# Designing an antibody Fv against an eL8 family protein

The target was a bacterial ribosomal protein eL8/eL30/eS12/Gadd45 domain-containing protein.

Target sequence: MSSEKNRRTANLLSICIKAGKTVRGFDSAVEAVRDGTACCVLTASDSSEKTVKEVGFYCGKFGIRHFRTELSKFDIGRLCGKETGVVAVTDKGFADGFERIISDGSQ

Starting Fv, numbered sequentially along each chain: VH: QVQLVQSGAEVKKPGASVKVSCKASGYTFLSYVINWMRQAPGQGLEWMGWILPEFNIKTYADKFQGRVTFTLDTSISTAYMELSRLRSDDTAVYYCARWAPDDGSSFDYWGQGTLVTVSS VL: DVVMTQSPLSLPVTLGQPASISCRSSQSLVLSNGEDDLHWYLQKPGQSPQLLIYLVSNRASGVPDRFSGSGSGTDFTLKISRVEAEDVGVYYCMQGVTREDTFGQGTKLEIK

Predicted starting complex, target first:
Amino acid sequence: MSSEKNRRTANLLSICIKAGKTVRGFDSAVEAVRDGTACCVLTASDSSEKTVKEVGFYCGKFGIRHFRTELSKFDIGRLCGKETGVVAVTDKGFADGFERIISDGSQ
Amino acid sequence: QVQLVQSGAEVKKPGASVKVSCKASGYTFLSYVINWMRQAPGQGLEWMGWILPEFNIKTYADKFQGRVTFTLDTSISTAYMELSRLRSDDTAVYYCARWAPDDGSSFDYWGQGTLVTVSS
Amino acid sequence: DVVMTQSPLSLPVTLGQPASISCRSSQSLVLSNGEDDLHWYLQKPGQSPQLLIYLVSNRASGVPDRFSGSGSGTDFTLKISRVEAEDVGVYYCMQGVTREDTFGQGTKLEIK
């Protein structure tokens, strides 16, 4: 991970996990999207095209923001303890924070 | 050199509020979580919560929910802790401390502490 | 809440002798990445706490190598190989695994 955006994303994700505001894995994230507890979903840079498409479908259907991060499954795994391509964020403040980092053009 | 400098001691009556400041220097204020702890006289440490300055995200310990408020003035790299409806058992030294996720959940730098005395 | 239990609560030690402080948690402190989120602080008389050991066994910057930490799961130990006068104070363990960080009761180390 070499970009400042990646460092900011990883840092915010670590804090989000500590706050108990994530669920990990495709099935859990989709459940959080469907039941309205997800505020956004993050996908890893190396998630399969199938996974990204399916996450995008559910997020689009339920009006939930979907962000493709530049963090690999390995990077997310270091933060979460298990490799995963999908993380749902269950807090609006954190979701807005991820949106700001990913949308920031000044990195 | 990282430094957290807190406001001075305060004496309050029961039912009042107190606002303690914590001014940070020597690092990127926005990037690090600020935690708040307190220590009653002769007692151990008690965690009160934290604030992440960059996104103004806050977490309060359940015990203090509804009585404590964390705020910021990012223009002067300062965090504030306000505790309302003070009781005599809120008499304590209040500390701010810096946290970064890279070292687990450890607090690597602490303010000097602020004594708040609540007496009738 | 995770309860952190330290022993002993009072530790008189002869200068130059070893000291050992135990910290036990009511649940496992193992993080998903395999590390234990357990830290030690020293509060010298009249001072704020200072980080001594992070993640069980890593000495913070400037901490002498006579301090060491060990343990895993629910049982952790801080050792001082040779106690010096500057080591006097109260030692706290702290867990950060859960949303609410919790501290042990403290161990007051004194020179006898």
């Amino acid at each position: 991970m070499s970009s400042e955006k990646n460092r900011r994303t990883a840092n915010l994700l670590s804090i989000c996990i500590k706050a108990g505001k994530t669920v990990r894995g495709f099935d859990s994230a989709v459940e959080a999207v469907r039941d309205g507890t997800a505020c956004c979903v993050l996908t890893a840079s190396d998630s399969s095209e199938k996974t990204v498409k399916e996450v995008g479908f559910y997020c689009g259907k339920f009006g939930i923001r979907h962000f493709r991060t530049e963090l690999s499954k390995f990077d997310i795994g270091r933060l979460c303890g298990k490799e995963t391509g999908v993380v749902a964020v269950t807090d609006k403040g954190f979701a807005d924070g991820f949106e700001r980092i990913i949308s920031d053009g000044s990195q | 050199q990282v430094q957290l400098v807190q406001s001075g001691a305060e004496v309050k009556k029961p039912g009042a509020s107190v606002k303690v400041s914590c001014k940070a220097s020597g690092y990127t204020f926005l990037s690090y979580v600020i935690n708040w702890m307190r220590q009653a006289p002769g007692q151990g440490l008690e965690w009160m919560g934290w604030i992440l300055p960059e996104f103004n995200i806050k977490t309060y310990a359940d015990k203090f929910q509804g009585r404590v408020t964390f705020t910021l003035d990012t223009s002067i790299s300062t965090a504030y802790m306000e505790l309302s409806r003070l009781r005599s058992d809120d008499t304590a030294v209040y500390y701010c401390a810096r946290w970064a996720p890279d070292d687990g959940s450890s607090f690597d730098y602490w303010g000097q502490g602020t004594l708040v005395t609540v007496s009738s | 809440d995770v309860v952190m239990t330290q022993s002993p609560l009072s530790l008189p030690v002869t200068l130059g002798q070893p000291a050992s402080i135990s910290c036990r948690s009511s649940q496992s402190l193992v993080l998903s990445n395999g590390e234990d989120d357990l830290h030690w602080y020293l509060q010298k008389p009249g001072q704020s706490p200072q980080l001594l050991i992070y993640l069980v066994s890593n000495r913070a910057s400037g901490v002498p190598d006579r301090f060491s930490g060990s343990g895993s799961g629910t049982d952790f130990t801080l050792k001082i190989s040779r106690v010096e006068a500057e080591d006097v104070g109260v030692y706290y363990c702290m867990q950060g695994v859960t949303r609410e960080d919790t501290f042990g009761q403290g161990t007051k180390l004194e020179i006898k």

Every structure and outcome here was computed by a structure prediction model, and nothing was measured in the lab.

## CDR-H3 and the CDR1 loops

The first design put leucine in place of VH Pro101 and valine in place of VL Leu29. It was predicted to bind more tightly than the starting Fv and became the parent for further replacements. The proline had made no consistent contact, whereas the leucine lay against Asn11 and Ile15 on a target helix. VL position 29 had no lasting contact either way, and VH Trp50 lost its packing with target Ala19. The added nonpolar contact was the likelier cause, although the replacements were not tested separately.

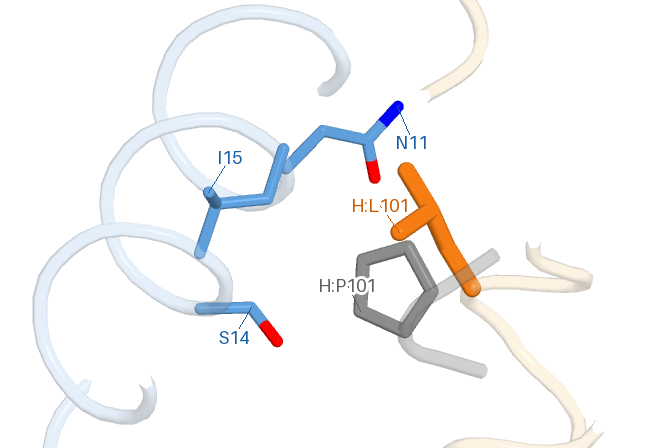
Leucine in place of VH Pro101, with the old side chain gray, the new one orange, and target Asn11, Ser14 and Ile15 blue. Throughout, dashed lines are the polar contacts of just the one model drawn; some don't hold up in repeat predictions, and the text doesn't count them.

Next came glutamate in place of VH Ser31, alanine in place of VL Ser32 and threonine in place of VL Arg99. Predicted binding was essentially unchanged, and the parent was kept. The glutamate formed a salt bridge with target Arg7 but also approached the like charge of target Glu4. The alanine gave up the serine's packing and hydrogen bond at target Cys80, while the threonine settled against target Ala19. Gains and losses may have cancelled.

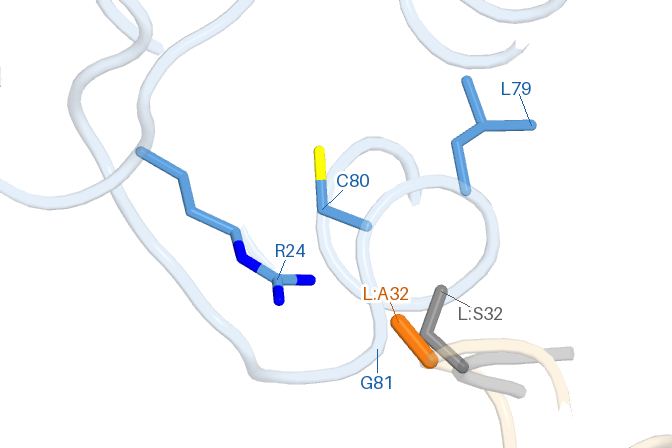
Alanine in place of VL Ser32, near target Arg24, Cys80 and Gly81.

## CDR-H2 and the surrounding loops

With isoleucine in place of VH Phe55 and tyrosine in place of VH Asp102, predicted affinity was far lower, and both were dropped. The model could not place this Fv reliably, so only the parent offered clues. There the phenyl ring lay across target Leu12, Gly97, Arg100 and Ile101, while the aspartate only grazed target Asn11. A branched side chain may have covered that patch less well than a flat ring, but the bulky tyrosine could also have interfered.

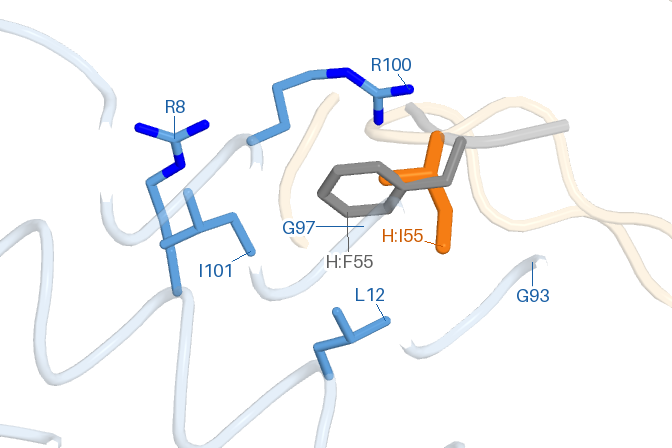
Isoleucine in place of VH Phe55, with target Leu12, Gly97, Arg100 and Ile101.

Threonine in place of VL Arg99 was then tried alone. It left predicted affinity about the same and was not kept. The arginine had only brushed target Lys18 and Ala19, and the threonine again rested on the latter. VH Leu101 and Gly104 gained backbone hydrogen bonds to target Lys18, but VH Trp50, Trp99 and Leu101 lost their packing against target Ile15, apparently an even trade.

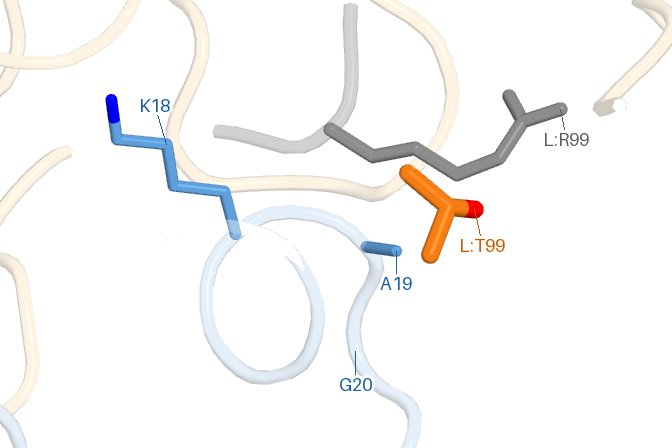
Threonine in place of VL Arg99, beside target Lys18, Ala19 and Gly20.

Another design combined tryptophan in place of VH Phe55 with histidine in place of both VH Ile57 and VL Ser32. By the model it was much less likely to bind, and the parent stood. No dependable complex emerged. VH Ile57 had covered target Gly93 and Phe94, next to the phenylalanine's site, so a larger ring and a more polar neighbor may have fitted this nonpolar surface poorly. The serine hydroxyl that bonded to the backbone of target Cys80 was also gone.

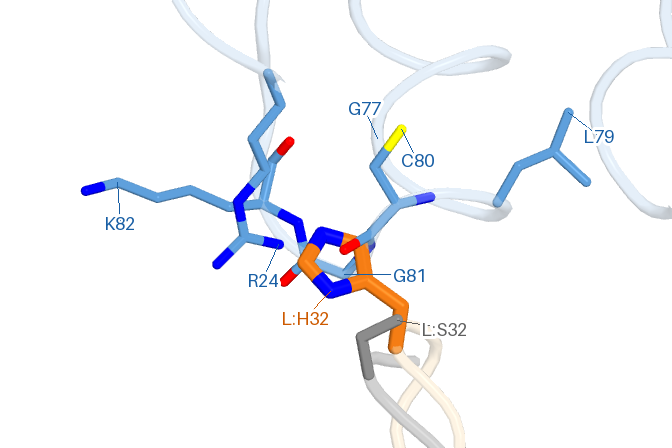
Histidine in place of VL Ser32, overlaid on the parent's pose near target Leu79, Cys80 and Gly81.

Tryptophan in place of VH Glu54, glutamine in place of VH Ser105 and threonine in place of VL Ser32 were together expected to reduce affinity sharply, and were discarded. The new arrangement was uncertain. In the parent, the glutamate had a salt bridge to target Arg8 and a backbone hydrogen bond to target Arg100, while the VH and VL serines bonded to target Lys18 and Cys80, respectively. Losing the charge pair was one plausible cause among several.

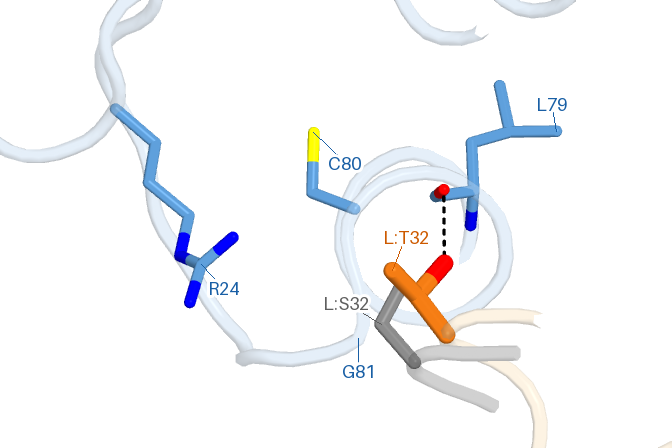
Threonine in place of VL Ser32, with target Arg24, Leu79, Cys80 and Gly81.

A design with histidine in place of VH Phe55 and glycine in place of VH Ser105 was predicted to bind far more weakly and was set aside. It gave no trustworthy structure. Histidine kept a ring but offered a smaller, more polar one to the patch around target Leu12 and Ile101, and glycine had no hydroxyl for target Lys18. Either could have mattered.

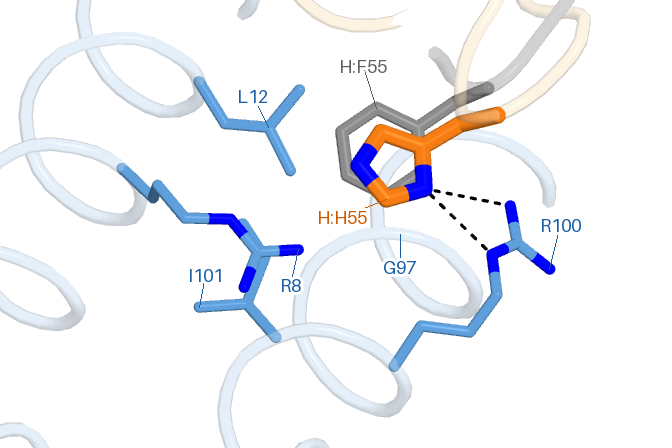
Histidine in place of VH Phe55, with target Leu12, Gly97, Arg100 and Ile101.

Glutamate in place of VH Ser31 and alanine in place of VL Ser32 returned, now with tyrosine in place of VH Leu52. Predicted binding improved, and this design became the parent. The leucine had contacted only target Ile15, but the tyrosine reached target Leu12 as well. The glutamate found no steady partner, and the alanine stayed against target Cys80 without the hydrogen bond. Since those two replacements had appeared in a neutral design, wider coverage of the helix by the ring seemed the best explanation, though it was not isolated.

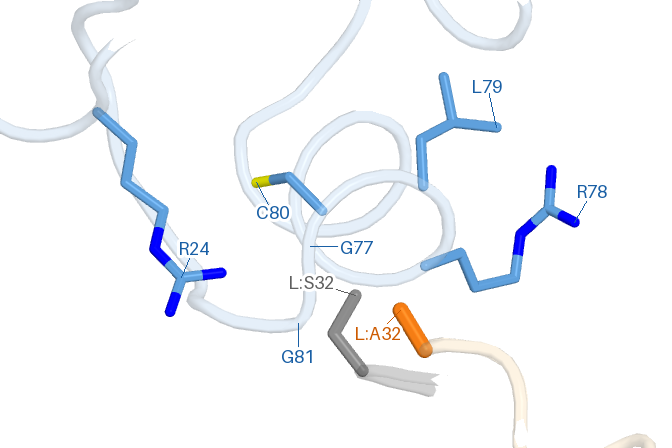
Alanine in place of VL Ser32, near target Arg24 and the stretch from Gly77 to Gly81.

Arginine in place of VH Glu54, paired with aspartate in place of VL Thr98, gave much lower predicted affinity, and neither was retained. The model settled on no reliable pose. The arginine put a positive charge where an acid had paired with target Arg8, near target Arg100, so repulsion was a reasonable suspect. The threonine had bonded to target Lys18 through its backbone, and the aspartate's share remained unknown.

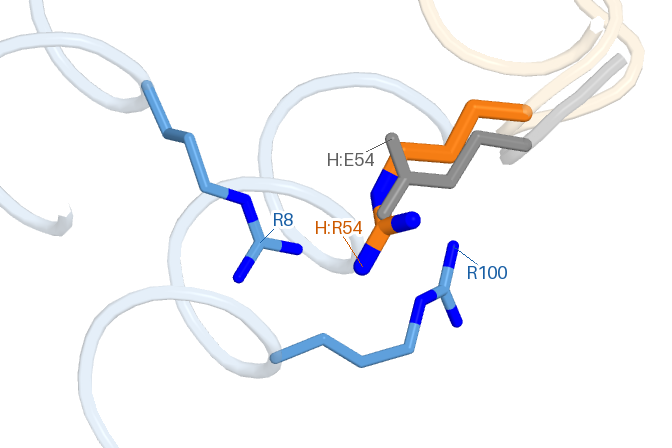
Arginine in place of VH Glu54, with target Arg8 and Arg100.

## The CDR3 loops and their neighbors

Methionine in place of VH Trp99, made alone, was expected to enhance affinity and was carried into the parent. The tryptophan had pressed against target Ile15 and Lys18, which the methionine hardly reached. However, VH Val33 now met target Ile15, and VH Glu31 formed its salt bridge with target Arg7, again near target Glu4. Removing the bulky indole may have let neighboring loops sit better on the helix.

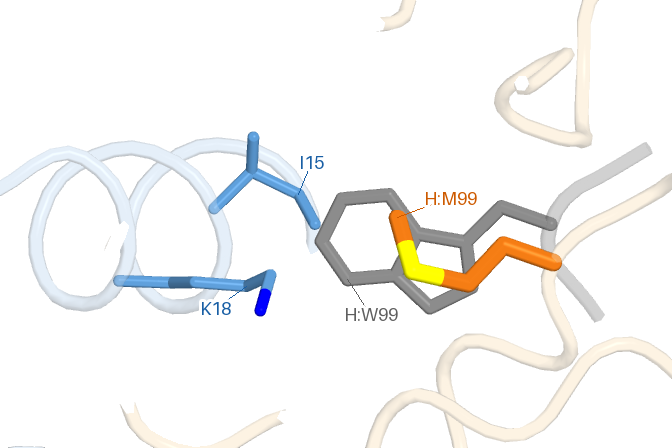
Methionine in place of VH Trp99, beside target Ile15 and Lys18.

The next design had leucine in place of VH Phe55, methionine in place of VH Ile57 and valine in place of VH Met99. Predicted binding was greatly reduced, so the parent remained. The modelled complex was too uncertain to read. All three positions stayed hydrophobic, which suggested that shape mattered too, whether over the target patch of Leu12, Gly93, Phe94, Gly97 and Ile101 or at the base of CDR-H3.

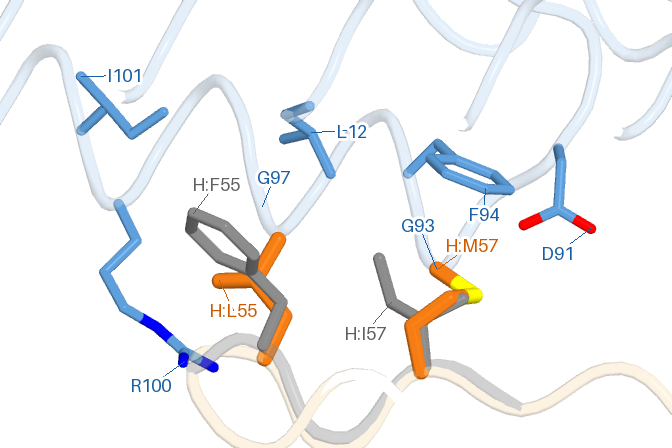
Leucine in place of VH Phe55 and methionine in place of VH Ile57, overlaid on the parent's pose near target Leu12, Gly93, Phe94, Gly97 and Ile101.

With valine in place of VH Ile57 and isoleucine in place of VL Arg99, the Fv was predicted to bind more weakly and was not pursued. The valine still covered target Gly93 and Phe94, the isoleucine kept the arginine's contact with target Ala19, and VH Ser105 regained a hydrogen bond to target Lys18. The contacts did not explain the decline.

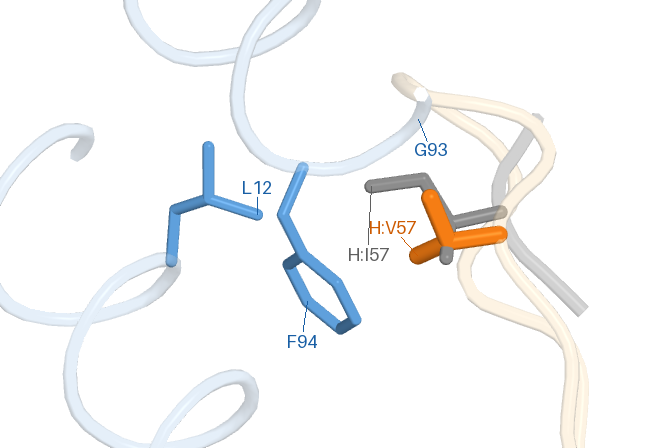
Valine in place of VH Ile57, with target Leu12, Gly93 and Phe94.

Two reversions, proline in place of VH Leu101 and serine in place of VL Ala32, accompanied lysine in place of VL Arg99. Predicted affinity was lower, and the parent was kept. This time proline touched target Asn11 and Ile15, as the leucine had. The serine stayed on target Cys80 and added a hydrogen bond to the backbone of target Leu79, while the lysine lost the packing against target Ala19. That loss, or proline's smaller size and stiffer backbone, may have been responsible.

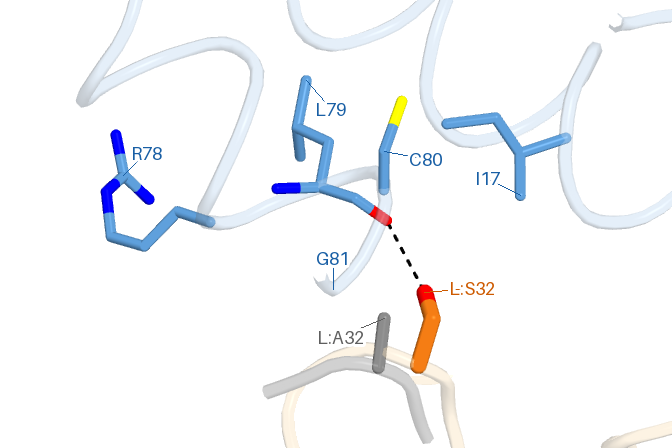
Serine in place of VL Ala32, near target Ile17, Leu79, Cys80 and Gly81.

## CDR-L1 and CDR-L3

Alanine in place of both VL Leu31 and VL Asp37, with glycine in place of VL Thr98, made the Fv more likely to bind, by the model, and all three joined the parent. Neither alanine position contacted the target consistently before or after, and the glycine preserved the backbone hydrogen bond to target Lys18. Nearby, VL Ala32 gained a main-chain hydrogen bond with target Gly81, and VL Asn33 came to rest on target Leu79. Smaller side chains perhaps allowed CDR-L1 to approach more closely.

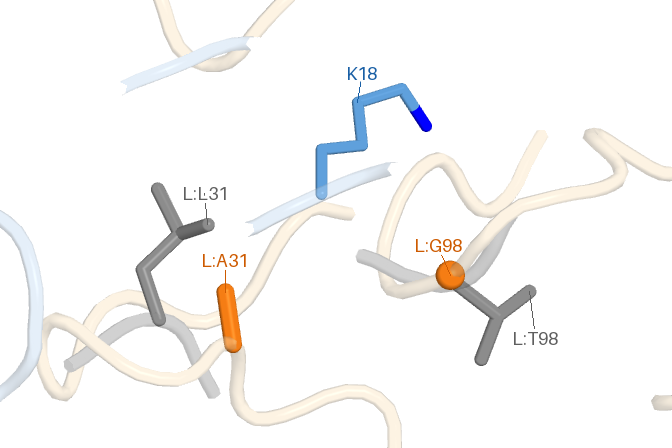
Glycine in place of VL Thr98 and alanine in place of VL Leu31, with target Lys18.

Histidine in place of VH Phe55 was then combined with glycine in place of both VL Asn33 and VL Asp101. Predicted affinity fell steeply, and none was kept. The histidine touched target Gly97 and hydrogen-bonded to target Arg100, but lost the phenylalanine's contacts with target Leu12 and Ile101. The glycines gave up the packing on target Leu79 and the salt bridge to target Lys18, and VH Leu101 came off target Asn11 and Ile15. With losses so widespread, no single replacement could be blamed.

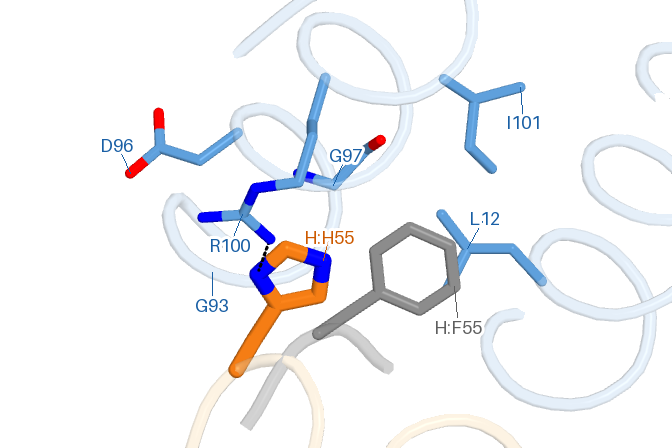
Histidine in place of VH Phe55, near target Leu12, Gly97, Arg100 and Ile101.

## The whole interface

The best design was predicted to bind far more tightly than the starting Fv, with a confidently modelled interface. It carried Glu31, Tyr52, Met99 and Leu101 in VH, and Val29, Ala31, Ala32, Ala37 and Gly98 in VL.

Its sequence: VH: QVQLVQSGAEVKKPGASVKVSCKASGYTFLEYVINWMRQAPGQGLEWMGWIYPEFNIKTYADKFQGRVTFTLDTSISTAYMELSRLRSDDTAVYYCARMALDDGSSFDYWGQGTLVTVSS VL: DVVMTQSPLSLPVTLGQPASISCRSSQSVVAANGEDALHWYLQKPGQSPQLLIYLVSNRASGVPDRFSGSGSGTDFTLKISRVEAEDVGVYYCMQGVGREDTFGQGTKLEIK

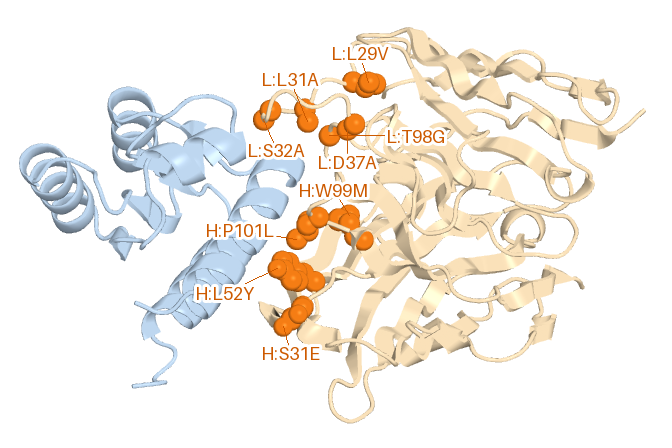
The final complex, with the target pale blue, the Fv pale orange and the side chains that differ from the start as orange spheres.

The predictions favored aromatic and aliphatic cover for the target's helices: VH Trp50, Tyr52 and Leu101 around target Ile15, VH Phe55 across target Leu12, Gly97 and Ile101, and VH Ile57 over target Gly93 and Phe94. They also favored acids opposite basic residues, with VH Glu54 at target Arg8, VL Asp101 at target Lys18 and, less clearly, VH Glu31 at target Arg7. The backbone of VL Gly96, Gly98 and Arg99 held target Lys18 as well. Less bulk was preferred at VH position 99, where methionine outdid tryptophan, and apparently in the VL loops.

The changes to avoid, by the model, were replacing VH Phe55 or Ile57, even with similar residues, and removing the acid from VH Glu54 or VL Asp101, although each was only tested alongside other replacements.